# Reading a minibinder interface, edit by edit

The surface this binder covers runs across several strands of its target and onto the neighboring loops and helices, mixing charged side chains with hydrophobic patches. The target is a pseudaminic acid biosynthesis N-acetyl transferase from Paenibacillus.

Target sequence: MELRSAALNDSIFIFNLRNDLDTRKNSFVTDEIPYEEHKNWFEKSLGIKTRKILIAYENKVLVGVVRLDLKSDNEAVISISIDPSLRQKGYANKILCEIESYTTSWNNEIKVLTALIKPSNIASIKLFSKRGYAVVSENKEEIIMCKELRGKYLD

The binder is a 72-residue miniprotein that meets this surface with its second helix, its third helix and a long C-terminal loop, or tail.

Starting design: MSETERVIDEAAERYYGQSPRFVRIMRELARAAVRFEARAARRRGEVLTDEQAIQAARDFLASTLADYFGNV

Here is the predicted structure of the unmutated complex.
Amino acid sequence: MELRSAALNDSIFIFNLRNDLDTRKNSFVTDEIPYEEHKNWFEKSLGIKTRKILIAYENKVLVGVVRLDLKSDNEAVISISIDPSLRQKGYANKILCEIESYTTSWNNEIKVLTALIKPSNIASIKLFSKRGYAVVSENKEEIIMCKELRGKYLD
Amino acid sequence: MSETERVIDEAAERYYGQSPRFVRIMRELARAAVRFEARAARRRGEVLTDEQAIQAARDFLASTLADYFGNV
């Protein structure tokens, strides 16, 4: 599993993941968007210094997208989406493992990764829990899970 | 409450008001983006103007697919 920075030619791949029905159902904003709106978003996002958009791939196959948004000097919010045809094959676990090392390389001041998850998204709750994220806030609309990063080291 | 913070709050509501919970997170992330730009300007010996701060917040908020994606 490898991660690379998204480039302009990744726009359609990310658009299709964003507008996928299951992706939208698990999102806090569920409407489809037109491609031109997505394209404008994506081009601006590549220039935002507090945001990193990553393409996950394995054996030259595009697997998914990961986004990091700085919330503070030490905390980033993480979003992950897997290609619908590749879900439930262990790829999300590999990506979450790899992103911890990537985050340290991108910004070594980040100590905490935070995920916001709808309570109905049981698969994602289990995934983040398996990766060592702990629930820090929970209500009927959202679950907030956090993991403290230990930096890059060999166990 | 600065004018920039009011603009951020209003813009987040405008783009994401259908999800009040998400509006709060978007406000926090937009403020972080503005704080980052303000610090970068200070390192250059500059002061981020209100117009520049408002534009940075608008660019961040207009660019959001900060939605949680379905994964697994």

Every structure and outcome here comes from computer prediction, with nothing measured in a lab. Each round edits the baseline, meaning the best design so far, and is compared with it.

## Round 1: What happens with Asn71 to Ser?

Prediction: The calculation rates the two designs about equally, so the baseline stays.

In the binder's tail, Asn71 rests against target Ser81. Serine instead touches target Thr23 and hydrogen bonds to its backbone, while its own backbone pairs with target Ile82. One small polar residue seems to serve as well as the other.

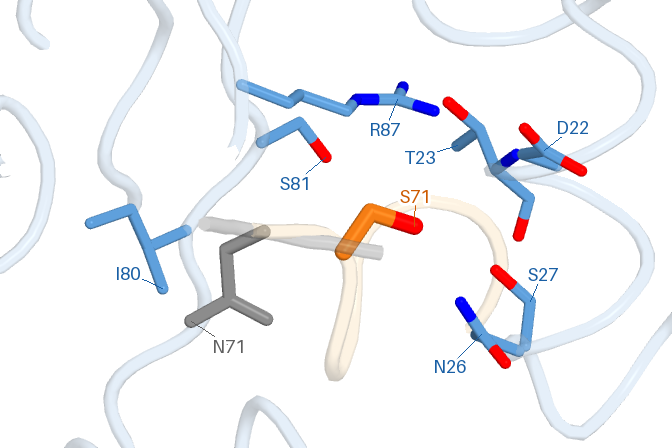
Asn71 to Ser, with the old side chain in gray, the new one in orange and target residues, including Thr23 and Ser81, in blue. Throughout, dashed lines are the polar contacts of just the one model drawn; the text goes by what most predictions agree on, which may be fewer bonds.

## Round 2: How does Ala62 to Lys fare?

Prediction: Predicted affinity decreases, and alanine is kept.

Binder Ala62, just past helix 3, only grazes target Trp41. The lysine variant cannot be placed reliably. A long, positive side chain might be repelled by nearby target Lys44, though that is an inference.

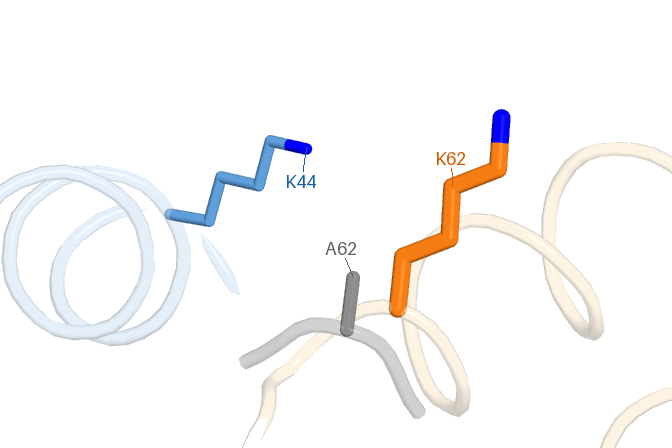
Ala62 to Lys beside target Lys44.

## Round 3: What does Ile25 to Tyr do?

Prediction: Computed affinity is essentially unchanged, and the edit is not adopted.

Ile25, on binder helix 2, makes a hydrophobic contact with target Leu116. Tyrosine's ring could offer similar nonpolar surface, but its position is too uncertain to show why it is tolerated.

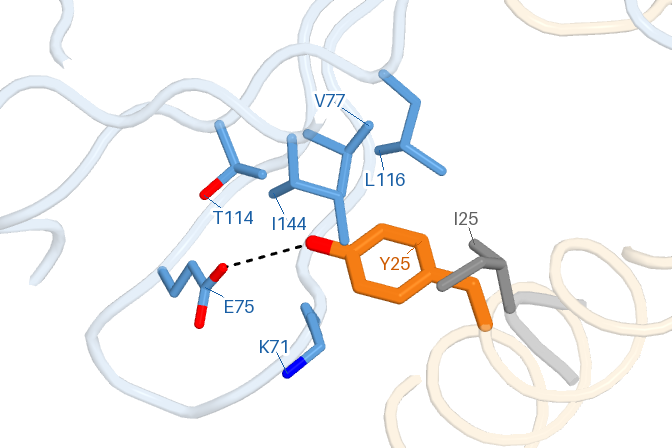
Ile25 to Tyr among target Lys71, Val77, Leu116 and Ile144.

## Round 4: What follows from Asp67 to Gly?

Prediction: The calculation disfavors this edit, so aspartate remains.

Asp67 in the binder's tail lies against target Ser27. No dependable pose emerges for the variant. Glycine removes a negative charge near target Arg18 and Arg67 and makes the backbone more flexible, and either change could be costly.

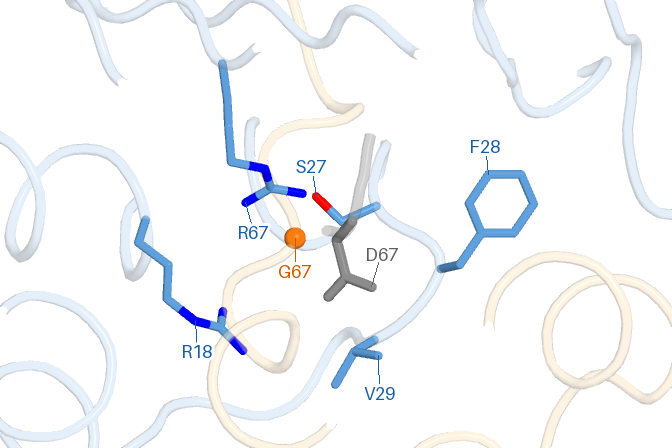
Asp67 to Gly near target Arg18, Ser27 and Arg67.

## Round 5: How does Arg39 to Lys compare?

Prediction: Expected affinity holds about level, leaving the baseline in place.

Arg39 on binder helix 2 forms a salt bridge with target Asp73. Lysine keeps the charge but finds no lasting partner. Meanwhile, the backbones of binder Tyr68 and Gly70 gain hydrogen bonds to target Ser79 and Ile80, respectively, which may offset the loss.

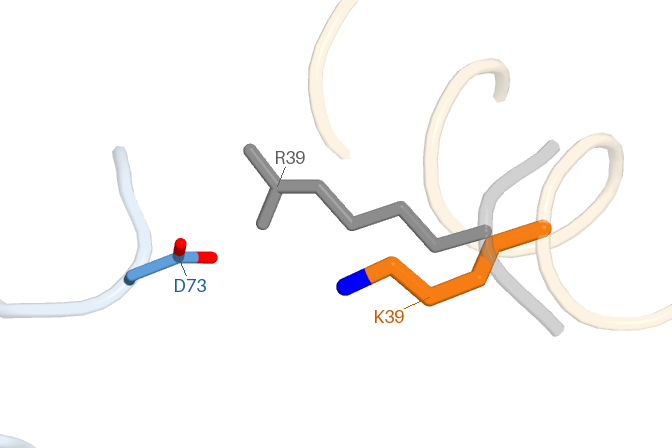
Arg39 to Lys beside target Asp73.

## Round 6: What about Ile25 to Arg with Phe69 to Leu?

Prediction: The pair lowers predicted affinity and is dropped.

In the baseline, binder Ile25 meets target Leu116, and Phe69 in the tail meets target Ser79. Arginine brings charge to a hydrophobic contact, while leucine removes an aromatic ring. Neither new residue is placed with confidence, and their effects cannot be separated.

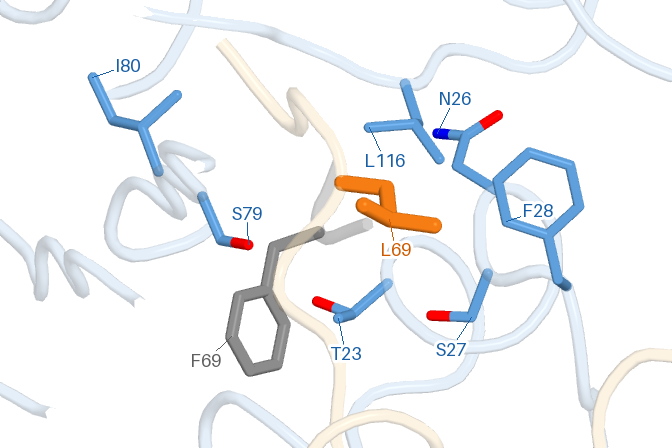
Phe69 to Leu near target Phe28, Ser79 and Leu116.

## Round 7: What does Phe22 to Leu change?

Prediction: Predicted affinity increases, and Leu22 enters the baseline.

Both side chains reach from binder helix 2 to target Phe28. The differences appear in the tail: binder Leu65 gains contact with target Ile33 but loses its backbone hydrogen bond to target Arg67, and binder Ser63 leaves target Trp41. The smaller leucine may fit the target's ring more comfortably, although these mixed changes offer no clear explanation.

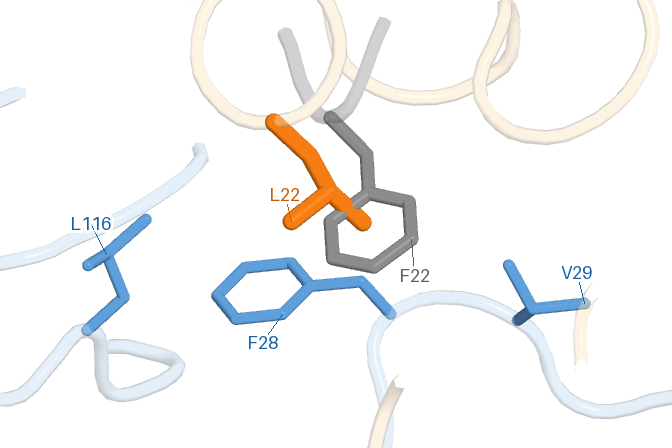
Phe22 to Leu with target Phe28, Val29 and Leu116.

## Round 8: How do Leu29 to His and Glu37 to Asp fare together?

Prediction: They are strongly disfavored by the calculation, and neither is kept.

Both sit on binder helix 2. Leu29 nestles against target Asp69 and Lys71, whereas Glu37 merely brushes target Lys49. Leucine can pack along the nonpolar stem of a lysine, a role that may suit the more polar histidine poorly. With no trustworthy pose and no separate test, however, the shorter acid could also contribute.

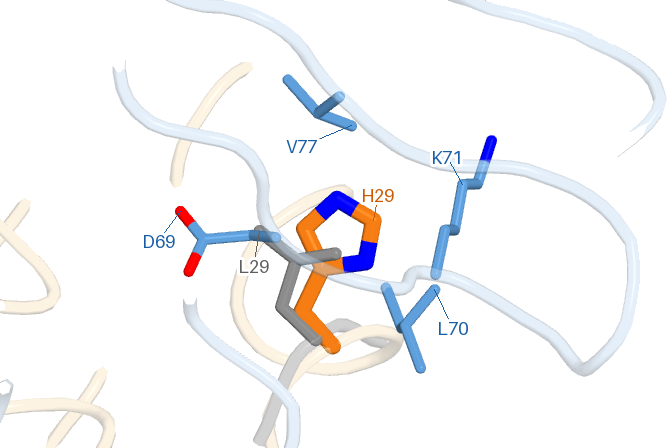
Leu29 to His, with the variant laid onto the earlier design's pose, near target Asp69 and Lys71.

## Round 9: What happens with Asn71 to Arg?

Prediction: Modelled affinity decreases, so asparagine stays.

In the current baseline, binder Asn71 touches target Thr23 and Ser81, hydrogen bonds to Asn26 and pairs with the backbones of Ile80 and Ile82. Of these, arginine retains only the Ile82 pairing. It packs against target Arg87 and makes a backbone hydrogen bond to it, bringing positive charges together. Repulsion and lost bonds plausibly outweigh the gains, which include binder Tyr68 meeting target Leu116.

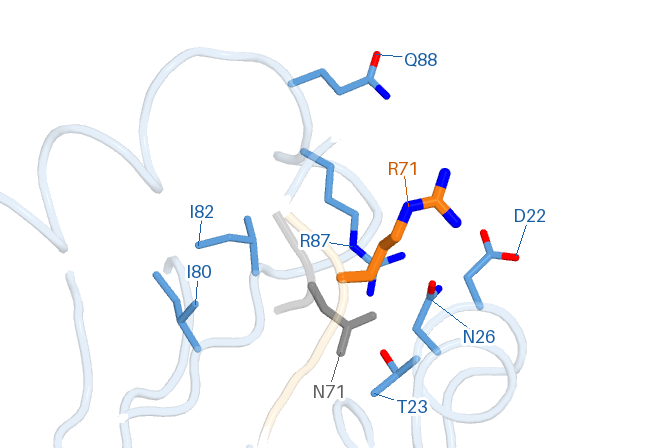
Asn71 to Arg among target Asn26, Ile80, Ile82 and Arg87.

## Round 10: What comes of Ala33 to Leu with Phe69 to Val?

Prediction: The calculation disfavors the combination, and the baseline stands.

Ala33 on binder helix 2 scarcely reaches target Thr50. Binder Phe69 now lies against target Phe28 and Leu116, with a backbone hydrogen bond to Ser79. Leucine may crowd its surroundings, or valine may be too short to replace the ring. The variant's uncertain geometry leaves both possibilities open.

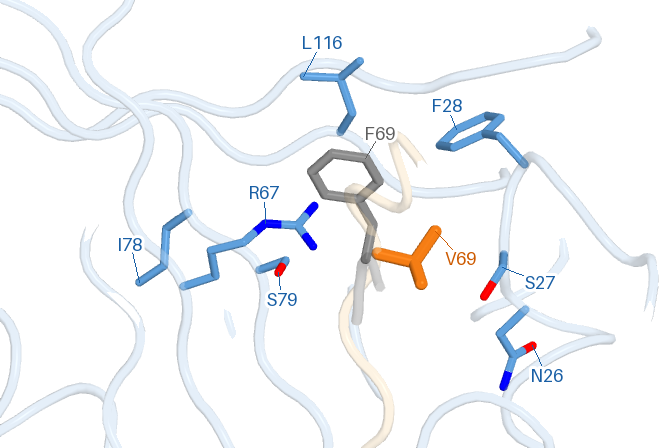
Phe69 to Val near target Phe28, Ser79 and Leu116.

## Round 11: How does Thr64 to Ile compare?

Prediction: Predicted affinity falls, and threonine is retained.

Thr64 in the binder's tail leans on target Val29. Isoleucine looks like a natural partner for valine, yet the variant has no well-defined placement. Perhaps this stretch of loop needs threonine's smaller size or its hydroxyl group.

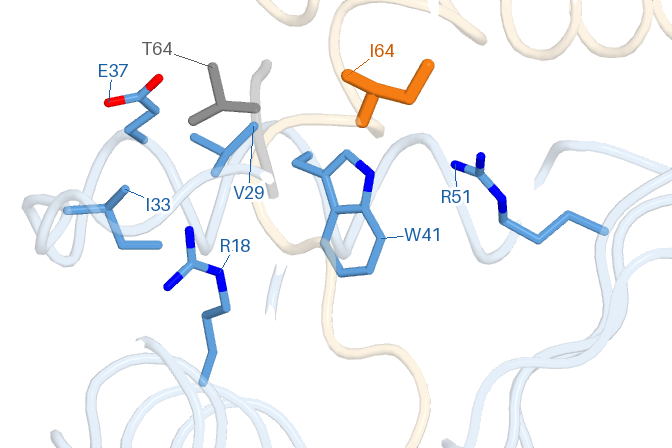
Thr64 to Ile, with the variant superimposed on the earlier design's pose, near target Arg18, Val29 and Trp41.

## Round 12: What do Leu29 to His and Val72 to Gly do?

Prediction: Computed affinity decreases sharply, and both edits are discarded.

Binder Leu29 packs against target Asp69 and Lys71. At the tail's tip, Val72 sits among target Ala92, Ala123, Ser124 and Leu127, its backbone paired with Gln88. Glycine has no side chain to fill that space. The variant's pose is unresolved, and although another large loss involving His29 casts suspicion on it, that edit is not isolated.

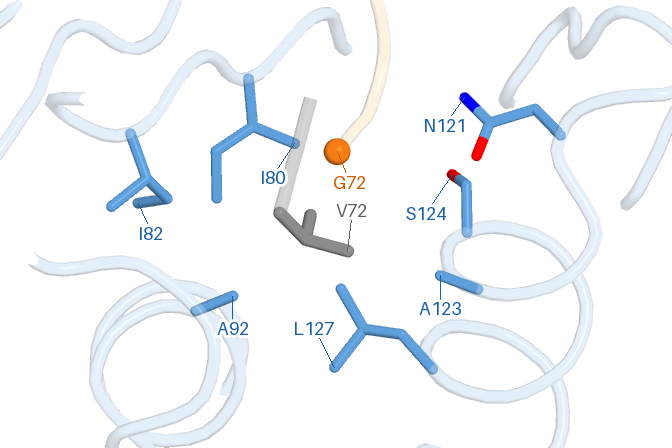
Val72 to Gly among target Ala92, Ala123, Ser124 and Leu127.

## Round 13: What about Glu28 to Arg with Arg39 to Lys?

Prediction: This pair is heavily disfavored by the calculation and goes no further.

On binder helix 2, Glu28 forms a salt bridge with target Lys71, and Arg39 with target Asp73. Lys39 alone makes little difference in round 5, albeit on an earlier baseline. That points toward the charge reversal at position 28, which would replace attraction with repulsion, though no reliable structure confirms it.

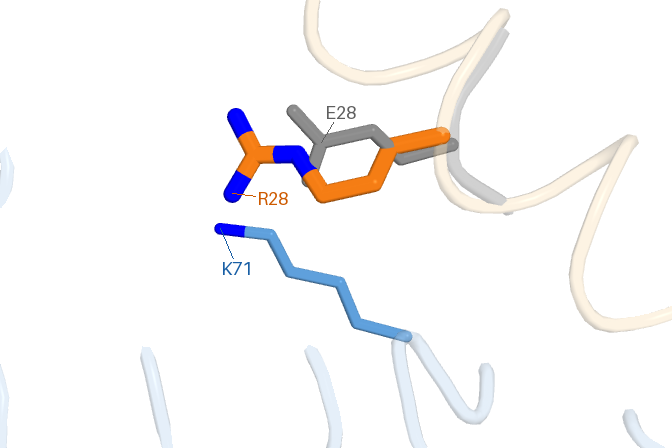
Glu28 to Arg, with the variant laid onto the earlier design's pose, beside target Lys71.

## Round 14: What follows from Arg21 to Thr?

Prediction: Predicted affinity increases greatly, and Thr21 joins the baseline.

Arg21, near the start of binder helix 2, forms a salt bridge with target Glu142. Threonine gives that up but hydrogen bonds to target Glu141 and Glu142, packing against both and against Phe28. Binder Gln18, Ser19 and Ile25 also gain contacts with target Val29, Phe28 and Lys71, respectively. A short polar side chain seems to let this end of the helix settle closer while still engaging the acids.

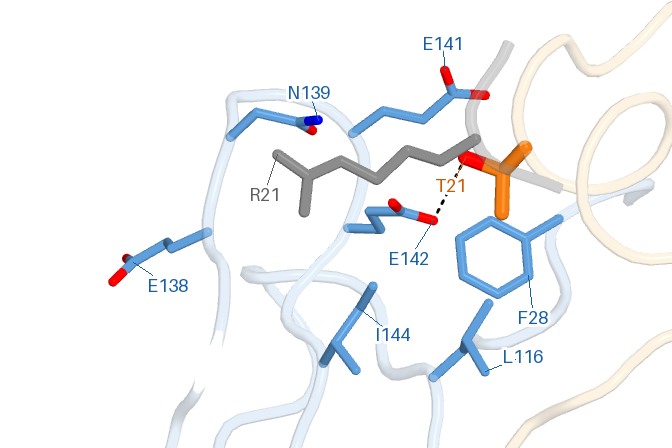
Arg21 to Thr with target Phe28, Glu141 and Glu142.

## Round 15: How does Gln18 to Glu fare?

Prediction: The edit decreases expected affinity, so glutamine remains.

Gln18, in the loop before binder helix 2, touches target Val29. Glutamate has nearly the same shape but puts a negative charge close to target Asp31, a likely source of repulsion. The tail gains some contacts, but binder Asp67 loses its salt bridge with target Arg18 and its backbone hydrogen bond to target Arg67.

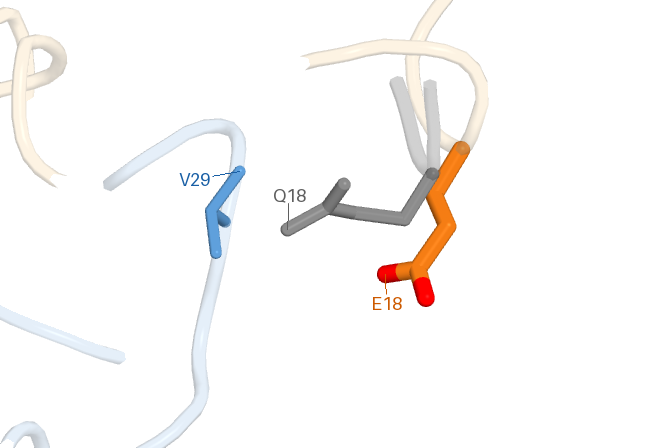
Gln18 to Glu beside target Val29.

## Round 16: What comes of Phe36 to Tyr with Leu65 to Ala?

Prediction: The calculation favors the pair, and both edits are carried forward.

On binder helix 2, Tyr36 keeps phenylalanine's contacts with target Lys49 and Thr50. In the tail, Ala65 gives up most of leucine's packing against target Arg18, Ile33, His38 and Trp41.

Its neighbors find new partners. The backbone of binder Ala66 hydrogen bonds to target Arg18, while binder Asp67 moves its salt bridge from target Arg18 to Arg51 and hydrogen bonds to Trp41. Alanine may make room for this polar network, but neither edit is tested alone, so the credit belongs to the pair.

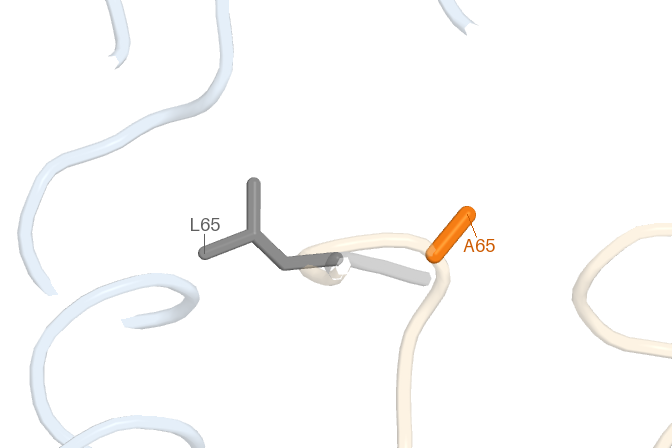
Leu65 to Ala, with the old binder laid onto the new pose and no target residue close enough to draw.

## Round 17: What does Ile25 to Phe change?

Prediction: Modelled affinity goes down, and isoleucine keeps its place.

Binder Ile25 contacts target Lys71 and Leu116. Phenylalanine keeps Leu116 and trades Lys71 for Val77 and Ile144. Despite gains elsewhere, binder Pro20 leaves target Glu141, and the tail loses its new hydrogen bonds to target Arg18 and Trp41. The ring may shift the binder's seating. Size alone is an incomplete explanation, since tyrosine is tolerated on the starting design.

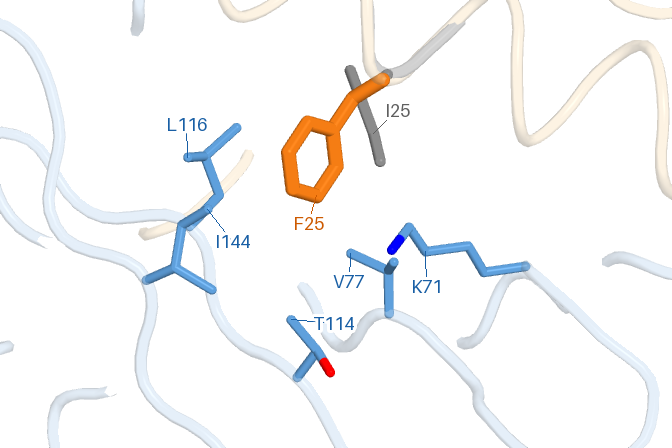
Ile25 to Phe among target Lys71, Val77, Leu116 and Ile144.

## Round 18: What happens with Phe69 to Gln?

Prediction: Predicted affinity hardly moves, and the baseline is retained.

Here binder Phe69 lies against target Arg67, Asp69 and Val77, its backbone paired with Phe28. Glutamine only skims the surface. Binder Asp67 loses its bonds to target Trp41 and Arg51, while the backbone of binder Gly70 gains hydrogen bonds to target Ile80 and Ser124. The tail apparently has another, comparable arrangement that needs no ring at this position.

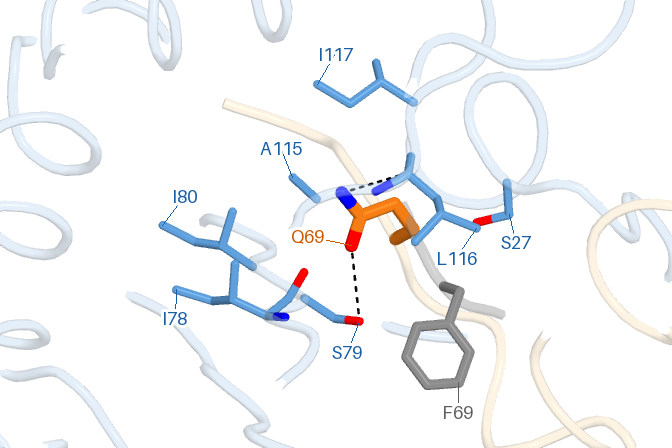
Phe69 to Gln, with the old binder laid onto the new pose, near target Ser79, Ile80 and Leu116.

## What this target wants from a binder

The best design overall is the one from round 16, carrying Arg21 to Thr, Phe22 to Leu, Phe36 to Tyr and Leu65 to Ala. The calculation strongly favors it over the start and models its interface with confidence.

Final design: MSETERVIDEAAERYYGQSPTLVRIMRELARAAVRYEARAARRRGEVLTDEQAIQAARDFLASTAADYFGNV

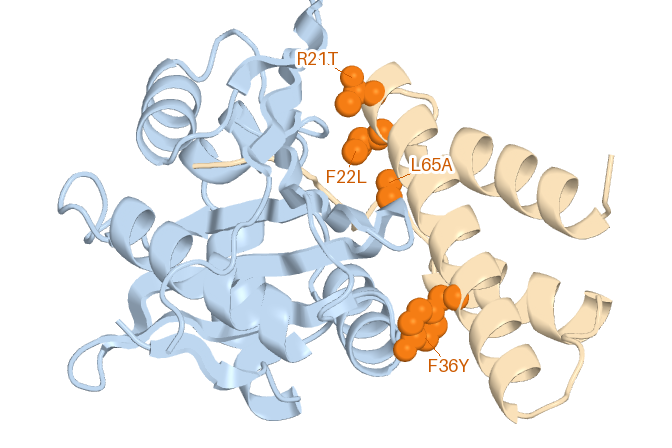
The whole final complex, with the target in pale blue, the binder in pale orange and side chains that differ from the start as orange spheres.

Along binder helix 2, the predictions favor a short hydrogen-bonding threonine at position 21, beside target Phe28 and Glu142, and aliphatic packing nearby: Leu22 on target Phe28, Ile25 on target Leu116, and Leu29 on target Asp69 and Lys71. An acid at position 28 complements that same lysine, though the evidence for positions 28 and 29 comes from paired edits. An aromatic ring at 36 covers target Lys49 and Thr50, while the salt bridge from position 39 appears dispensable. On helix 3, Asp59 pairs with target Lys44 and Phe60 covers target Ile48 and Arg51, but neither is tested.

In the binder's tail, the predictions favor mostly compact residues: alanine at 62, threonine at 64, alanine at 65 when accompanied by Tyr36, and asparagine or serine at 71. Aspartate at 67 suits target Trp41, Arg51 and Arg67, and position 69 accepts phenylalanine or glutamine.

The most consistent warning concerns like charges. The calculation disfavors designs that put a positive side chain near target Lys44, Lys71 or Arg87, or a negative one near target Asp31. Extra hydrophobic bulk is no dependable gain either, as phenylalanine at binder position 25 and isoleucine at 64 both lower predicted affinity.